Mutating a minibinder against a bacterial methyltransferase domain protein

The starting design was a 91-residue minibinder built from beta strands and a helix, and it had no reliably predicted position on its target, a bacterial methyltransferase type 11 domain-containing protein. All structures and binding outcomes here were estimated by computation, and none was measured.

Target sequence: MRLKAKFHKNPKAFKDNFTTQSKAYAAYRPLYPETLFRYLAAECREHKLAWDAGTGNGQSAQKLALYFDQVYATDASSTQILNAFPLENISYAVANEQAPALKRRSVNLITVAQALHWFDTEVFYAEAERVLKRYGVLACWSYKLFRINPDVDREIDCLYKDILGNYWDPERRLVDTGYRTLSFPFREFRAPKIELMSTWDFENMLGFLSSWSAVANYKKRKGSDPIAVILDRLKAVWGEPVEKKNVKWPLSIRVGRIR

Starting binder sequence: MLELRRTVEGYEIDLHLYEEDGEIIVVALLEKDGEWIVIRFRVEIEGDEAIFYVEIVALNSPKYMNPEVFDRMLEIAADPLIEIVERRLRQ

Backbone model:
Amino acid sequence: MRLKAKFHKNPKAFKDNFTTQSKAYAAYRPLYPETLFRYLAAECREHKLAWDAGTGNGQSAQKLALYFDQVYATDASSTQILNAFPLENISYAVANEQAPALKRRSVNLITVAQALHWFDTEVFYAEAERVLKRYGVLACWSYKLFRINPDVDREIDCLYKDILGNYWDPERRLVDTGYRTLSFPFREFRAPKIELMSTWDFENMLGFLSSWSAVANYKKRKGSDPIAVILDRLKAVWGEPVEKKNVKWPLSIRVGRIR
Amino acid sequence: MLELRRTVEGYEIDLHLYEEDGEIIVVALLEKDGEWIVIRFRVEIEGDEAIFYVEIVALNSPKYMNPEVFDRMLEIAADPLIEIVERRLRQ
């Protein structure tokens, strides 16, 4: 006797999953290129253990698991950890900027993807120094604002800066400066230039813009959709809505070695 | 834990079924043309129906926010989802 499938979609959970900043931010970013993780692995002397701090849904942890024997992946959000995709060599845990389950001098690589701006960096850097092996590597990165072409970019810049400027969380400034205003008490070295690539049609782009926390904040305070202010101009410069365009995601990376 | 992989109408569908606190959970990764979505289903059996409670975990394409696209994708995944649930129930 064969079962029949019935899907129960909670309209609020569906919308909330796509409109919450942390999920939408993580969900709409392109996958990190293999070149990033190949580079990080090449900078490490050993490949026994990596700690992915602020792992979210585990995108970085999944890639690290291809290069390291074990990955320890932590996030302060229990919801993120419970929903991360399982792999046999990834251990997920709910944790803040610290990792008490990790022994002193046990970790070859620590990664912080899109998360350093939320950490108490004094606490995190002390923990990183405790767990990293000699010559261990810490890498932190964030996406810069995506780029498509000059005409589209001009409208996106207008939305990001001019319309939404007062609606971004203060921590956004750390991301905008590539974390350069933070101390980084490790022997810092230059990472290669890495850009993430994706391909969007017009609907993809609008969905991504709609996921921005500042858009939600604007709607709550003003009662109107800030994207609407630029929508006609954006349509005009995009052309055919089904036309796919290349989207570049410059990556701001800070990488250093413990002594 | 049970695993099932299928390709249906261009979607690569990777399912993992496990139990948590007496509930049947299926985590599904669906990917087409480089665009992917991860969905967590909590499953309840009522008579001859398997009710899949949908929770979207992650995605890399905002088109999955379009209800018509999402509903069509669920229709495509229905047979594999039923298959992995039926395998669990036979154990």

Each mutant was made from, and compared with, the current lead, meaning the best design up to that point.

1. The histidine 16 to arginine mutant showed essentially unchanged predicted binding. Neither version settled convincingly on the target, so this second-strand position had no contacts to interpret. The starting design remained the current lead.

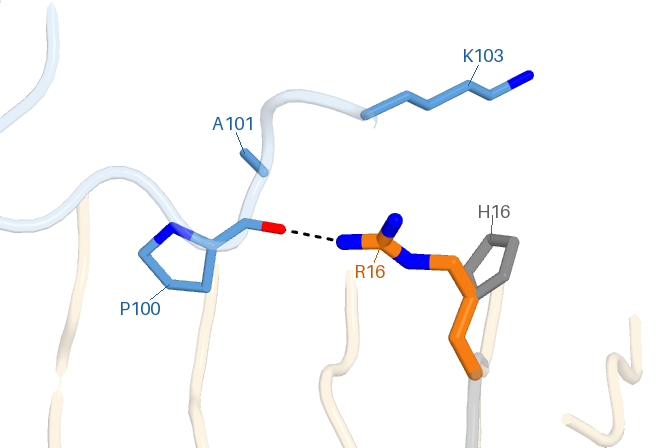
Histidine 16 to arginine, overlaid in the mutant's pose, with the old side chain gray, the new one orange and target Pro100, Ala101 and Lys103 blue. Each close-up shows one of several predicted models, with close polar atoms joined by dashes; the description keeps to bonds found in a majority of the models.

2. Tyrosine 53 to asparagine amounted to a neutral mutation for modelled binding. A small amide replaced an aromatic ring on the fifth strand, but the binder's placement stayed uncertain and the mutation was dropped.

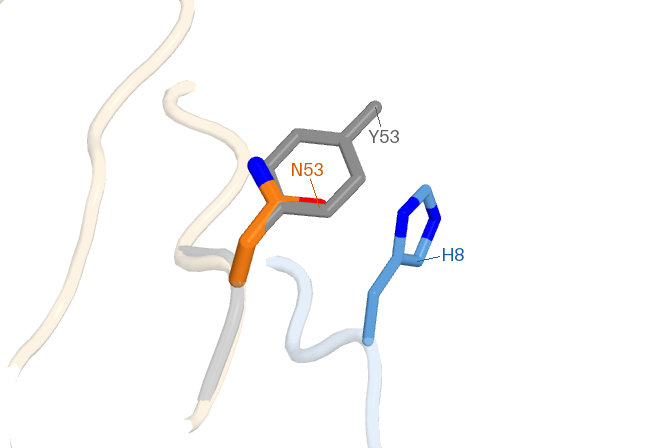
Tyrosine 53 to asparagine, overlaid in the mutant's pose, with target His8.

3. Methionine 65 to glutamate made for a binder predicted to be about as good as before. Adding a negative charge to this loop produced no dependable pose, and methionine stayed.

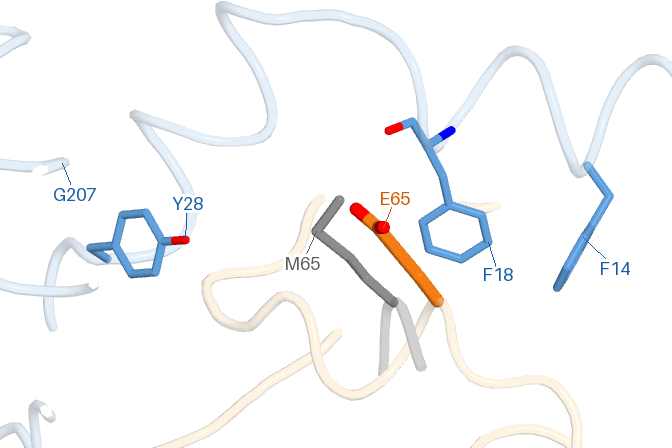
Methionine 65 to glutamate, with target Phe14, Phe18, Tyr28 and Gly207.

4. The glutamate 49 to glutamine mutant showed little change in computed binding. It removed a fifth-strand charge while preserving side-chain size, left the docking unresolved and was not kept.

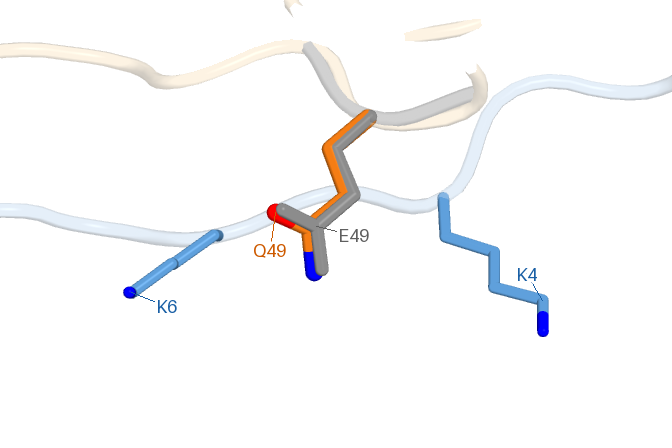
Glutamate 49 to glutamine, overlaid in the mutant's pose, with target Lys4 and Lys6.

5. Glutamate 49 to asparagine with methionine 65 to alanine was roughly neutral for predicted binding. Shortening these strand and loop side chains still gave no trustworthy placement, and neither mutation was retained.

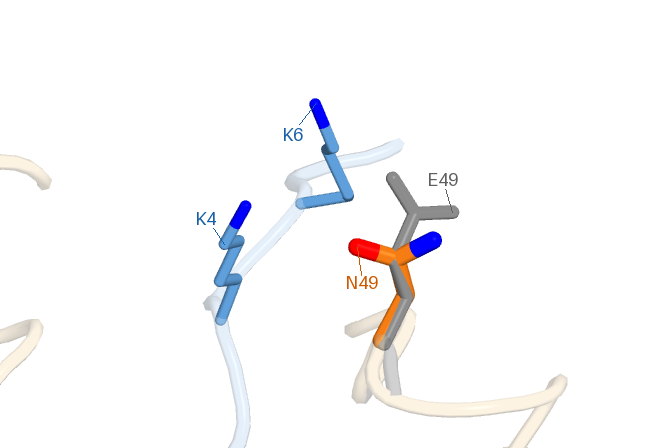
Glutamate 49 to asparagine, overlaid in the mutant's pose, with target Lys4 and Lys6.

6. Alanine 50 to lysine made for a worse predicted binder. A long, positive side chain replaced a methyl group on the fifth strand, but with both poses uncertain, contacts could not explain the decline. Alanine stayed.

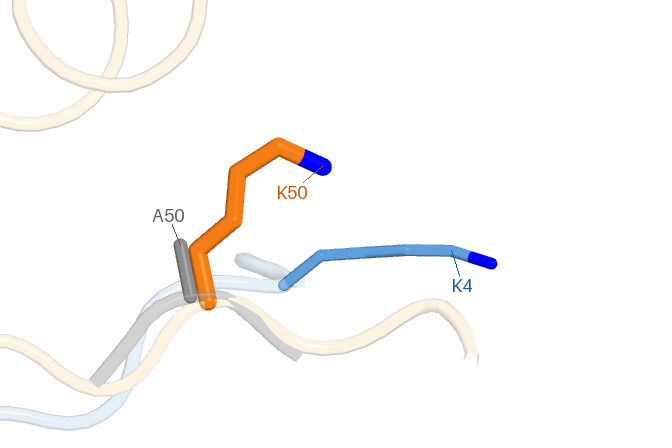
Alanine 50 to lysine, overlaid in the mutant's pose, with target Lys4.

7. The mutant combining histidine 16 to arginine with leucine 59 to proline showed improved predicted binding and became the current lead. A credible pose emerged. Binder Arg16 formed a salt bridge with target Glu43 and lay against target Phe189, although it also sat near the target's positive Arg257. In a binder loop, Pro59 rested on target Phe18. Proline restricts the backbone and may have steadied that loop. Arginine alone had made no difference and proline was never tested alone, so the gain could have come from proline or from the pair.

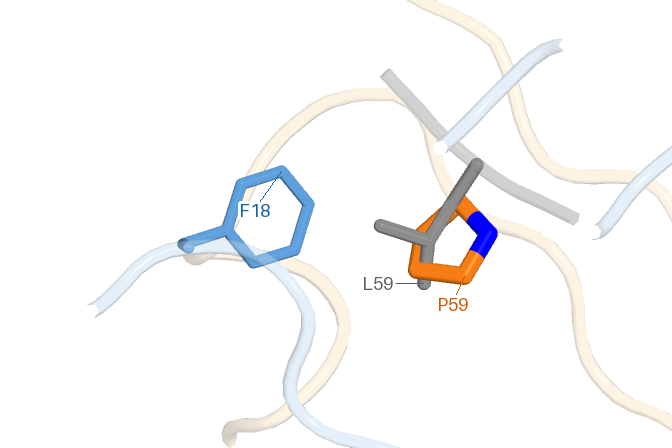
Leucine 59 to proline, overlaid in the mutant's pose, with target Phe18.

8. Tyrosine 53 to asparagine, made in this new lead, was a large downgrade to modelled binding. Binder Tyr53 had leaned against target His8, whereas the mutant had no reliable pose at all. A mutation that looked harmless in an undocked design thus became costly once there was an interface to lose. Tyrosine stayed.

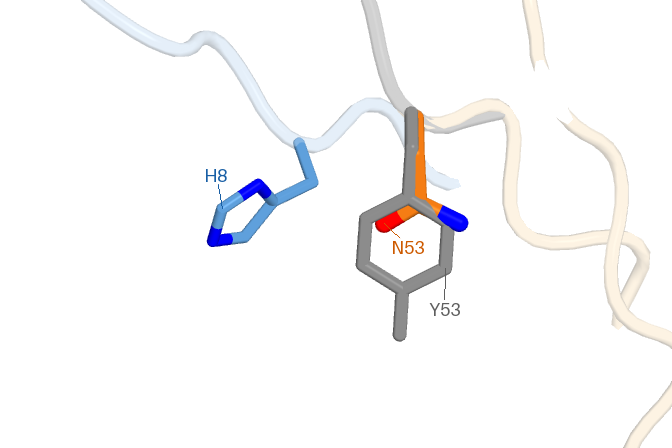
Tyrosine 53 to asparagine, overlaid in the earlier design's pose, with target His8.

9. Methionine 65 to glutamate made for a better predicted binder and was carried forward. Binder Met65 had touched target Phe14, while Glu65 reached both Phe14 and Phe18. No salt bridge appeared at this position, so the benefit may have come from how the loop and glutamate's carbon stem fitted against those rings.

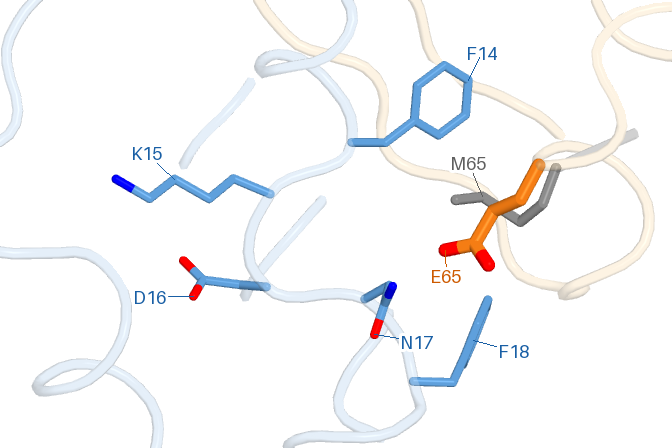
Methionine 65 to glutamate, with target Phe14, Lys15, Asp16, Asn17 and Phe18.

10. The isoleucine 56 to glutamate mutant showed sharply reduced predicted binding and was discarded. On the fifth strand, Ile56 had nestled against target Ala42, but Glu56 lay against target Lys15 instead. Elsewhere, binder Asp14 lost its salt bridge to target Arg190 and binder Glu20 left target Tyr135, although a like-charge approach between binder Arg5 and target Arg190 also disappeared. A charge probably suited the nonpolar Ala42 contact poorly, shifting the wider interface.

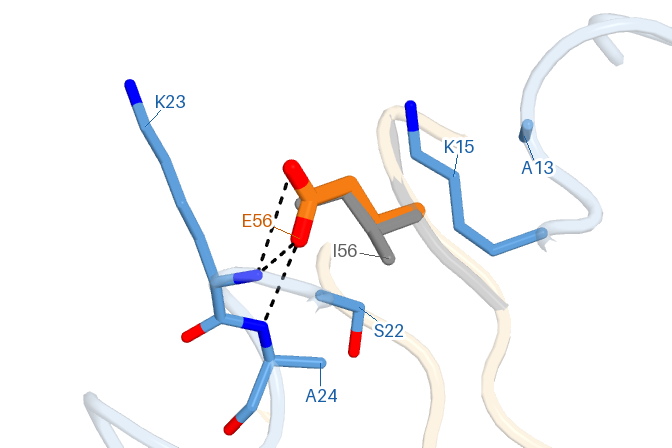
Isoleucine 56 to glutamate, overlaid in the mutant's pose, with target Ala13, Lys15, Ser22, Lys23 and Ala24.

11. Tyrosine 53 to asparagine, now alongside binder Glu65, was a severe downgrade to computed binding. Asn53 hydrogen-bonded to target His8 in place of the ring's packing, and binder Ile51 moved against that histidine. A backbone hydrogen bond to target Tyr135 passed from binder Asp21 to Glu19. The new contacts apparently could not substitute for the ring, and the current lead stood.

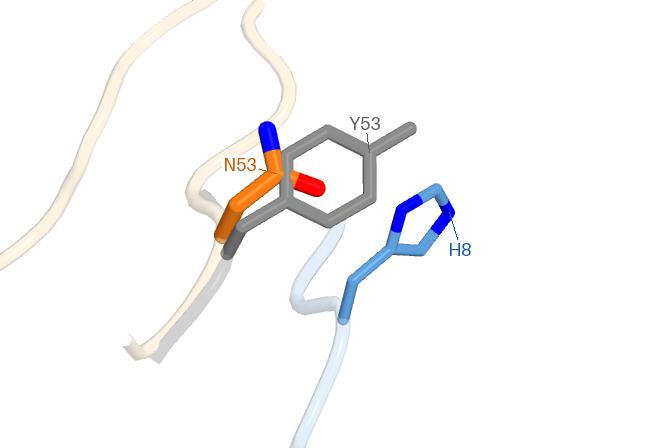
Tyrosine 53 to asparagine, with target His8.

12. Aspartate 21 to valine with isoleucine 56 to glutamine made for a worse modelled binder. The binder's loop residue Asp21 had formed salt bridges with target Arg45 and Arg134 and a backbone hydrogen bond to target Tyr135, whereas Val21 only grazed Tyr135. Gln56 preserved the packing with target Ala42, and binder Arg40 gained a hydrogen bond to the backbone of target Glu43. Lost charge pairing was a plausible cause, but the mutations' effects could not be separated. Both were dropped.

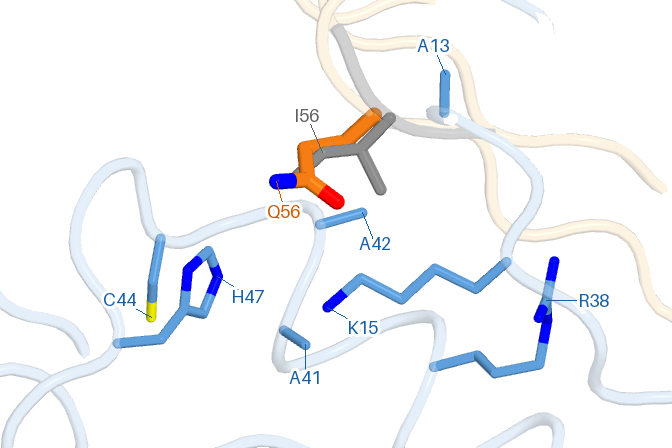
Isoleucine 56 to glutamine, with target Ala13, Lys15, Arg38, Ala41, Ala42, Cys44 and His47.

13. The tyrosine 18 to phenylalanine mutant showed reduced predicted binding and was set aside. Without its hydroxyl, this second-strand ring still met target Arg257 and also touched target Arg45. Binder Met1 gained a backbone hydrogen bond to target Arg187, but binder Asp21 lost its bond to target Tyr135, and binder Pro59 and Pro62 parted from target Phe18. The local contacts did not explain the decline, which may have reflected those more distant losses.

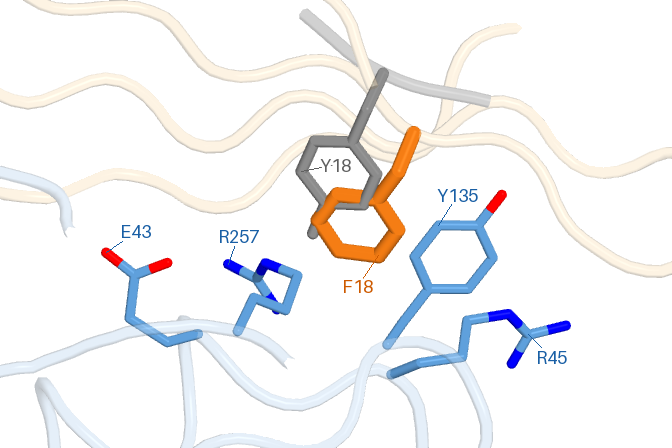
Tyrosine 18 to phenylalanine, with target Glu43, Arg45, Tyr135 and Arg257.

14. Arginine 16 to glutamate was a major downgrade to expected binding, so arginine stayed. Packing against target Phe189 survived, but the salt bridge with target Glu43 became an encounter between negative charges. Binder Asp21 and Glu31 also lost hydrogen bonds to target Tyr135 and Lys193, respectively. A new salt bridge from Glu16 to target Arg257 did not compensate, nor did added contacts from binder Met1 and Arg40. Complementing Glu43 seemed to matter more than complementing Arg257.

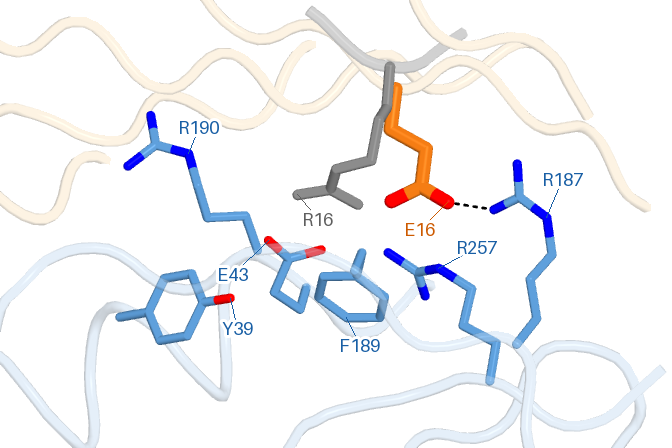
Arginine 16 to glutamate, with target Tyr39, Glu43, Arg187, Phe189, Arg190 and Arg257.

15. Serine 61 to aspartate made for a better predicted binder, which became the current lead. In its loop, Ser61 had only brushed target Phe18, and Asp61 made no lasting target contact. Its neighbours rearranged, however. Binder Glu55 gained a backbone-to-backbone hydrogen bond with target Lys12, while binder Val57 lost one with target Ala13. Binder Ile56 replaced Val57 against target Phe14, and binder Pro59 moved from target Phe18 to Thr35. The benefit was probably indirect, perhaps through a change in loop shape.

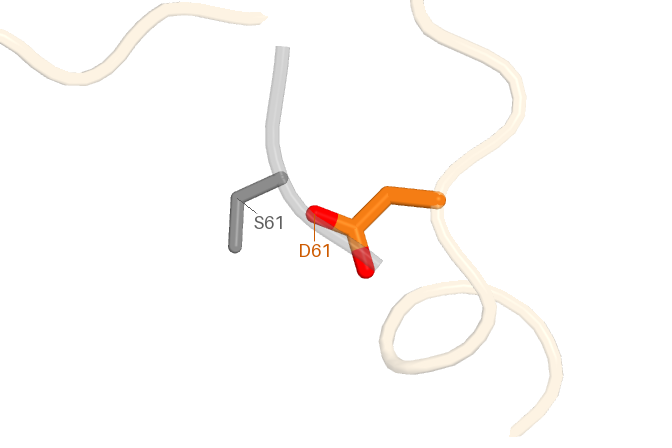
Serine 61 to aspartate, overlaid in the mutant's pose, with no target residue near enough to draw.

16. The tyrosine 53 to asparagine mutant of this lead showed reduced computed binding and was not kept. Asn53 both touched and hydrogen-bonded to target His8, and binder Ile25 and Ile51 gained packing. However, target Arg45 lost its salt bridge with binder Glu20 and came near the like-charged binder Arg40, while binder Ala58 left target Tyr39. Since asparagine fell short in every docked lead, tyrosine's broad ring likely supplied something that simply touching His8 did not.

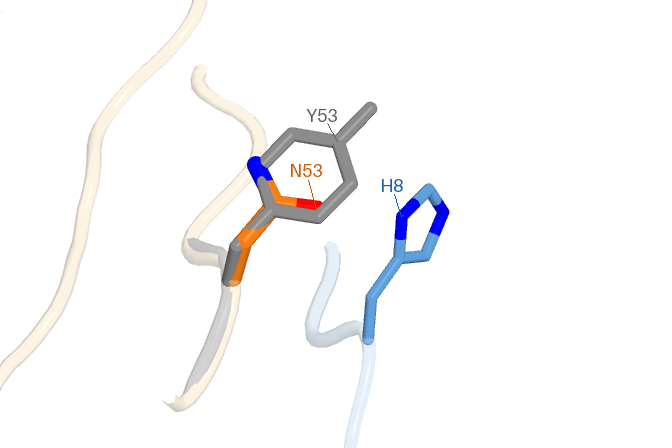
Tyrosine 53 to asparagine, with target His8.

17. Tyrosine 18 to phenylalanine was a steep downgrade to predicted binding, and tyrosine was retained. In this lead, binder Tyr18 both packed against and hydrogen-bonded to target Arg257. Phenylalanine kept the packing and reached target Tyr135, but could not make the bond. Despite some new contacts elsewhere, binder Arg40, Glu55 and Ile56 lost their respective contacts with target Arg45, Lys12 and Phe14. The missing Arg257 bond may have deepened the penalty, although phenylalanine had also hurt a lead that lacked it.

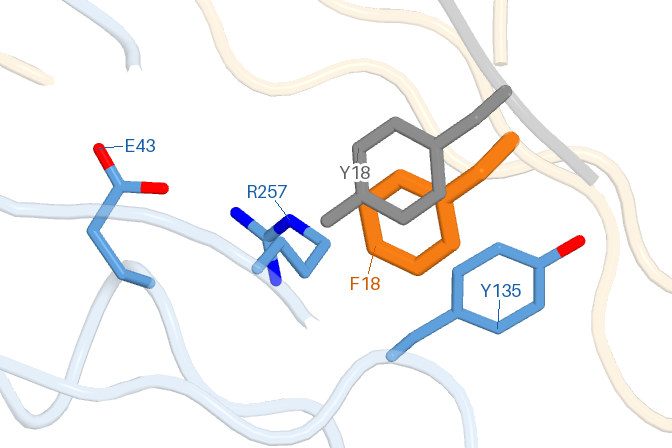
Tyrosine 18 to phenylalanine, with target Glu43, Tyr135 and Arg257.

The best design overall was mutant 15, carrying histidine 16 to arginine, leucine 59 to proline, serine 61 to aspartate and methionine 65 to glutamate. It was predicted to bind far better than the starting design, through a confidently modelled interface.

Final binder sequence: MLELRRTVEGYEIDLRLYEEDGEIIVVALLEKDGEWIVIRFRVEIEGDEAIFYVEIVAPNDPKYENPEVFDRMLEIAADPLIEIVERRLRQ

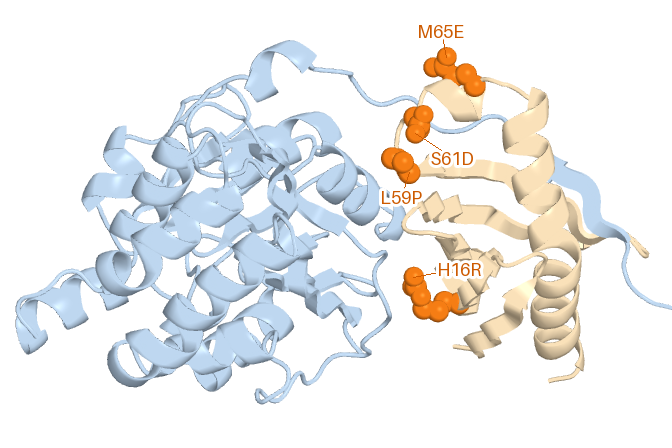
The whole final complex, with the target pale blue, the binder pale orange and side chains that differ from the start as orange spheres.

For this target, the predictions favored a binder whose backbone, from Asp48 to Glu55, paired with target Lys4, Lys6, His8 and Lys12. Nonpolar side chains accompanied that pairing: binder Phe41, Phe52, Leu74, Ala78 and Leu81 gathered around target Phe7, while binder Trp36 lay against target Thr35, Tyr39, Pro192 and Ile194. Acidic side chains met the target's arginines, with binder Asp14 and Glu31 at Arg190 and binder Glu20, Asp21 and Glu23 at Arg45. Most of these contacts were never probed by mutation.

Among the binder positions that were probed, the predictions favored a positive arginine at 16 facing target Glu43, a tyrosine with its hydroxyl at 18 beside target Arg257, an aromatic tyrosine at 53 against target His8 and a nonpolar isoleucine at 56 on target Ala42. In the following loop they favored Pro59, introduced together with Arg16, and the acidic Asp61 and Glu65. They disfavored glutamate at 16 or 56, phenylalanine at 18, asparagine at 53, valine at 21 combined with glutamine at 56 and, in the starting design, lysine at 50.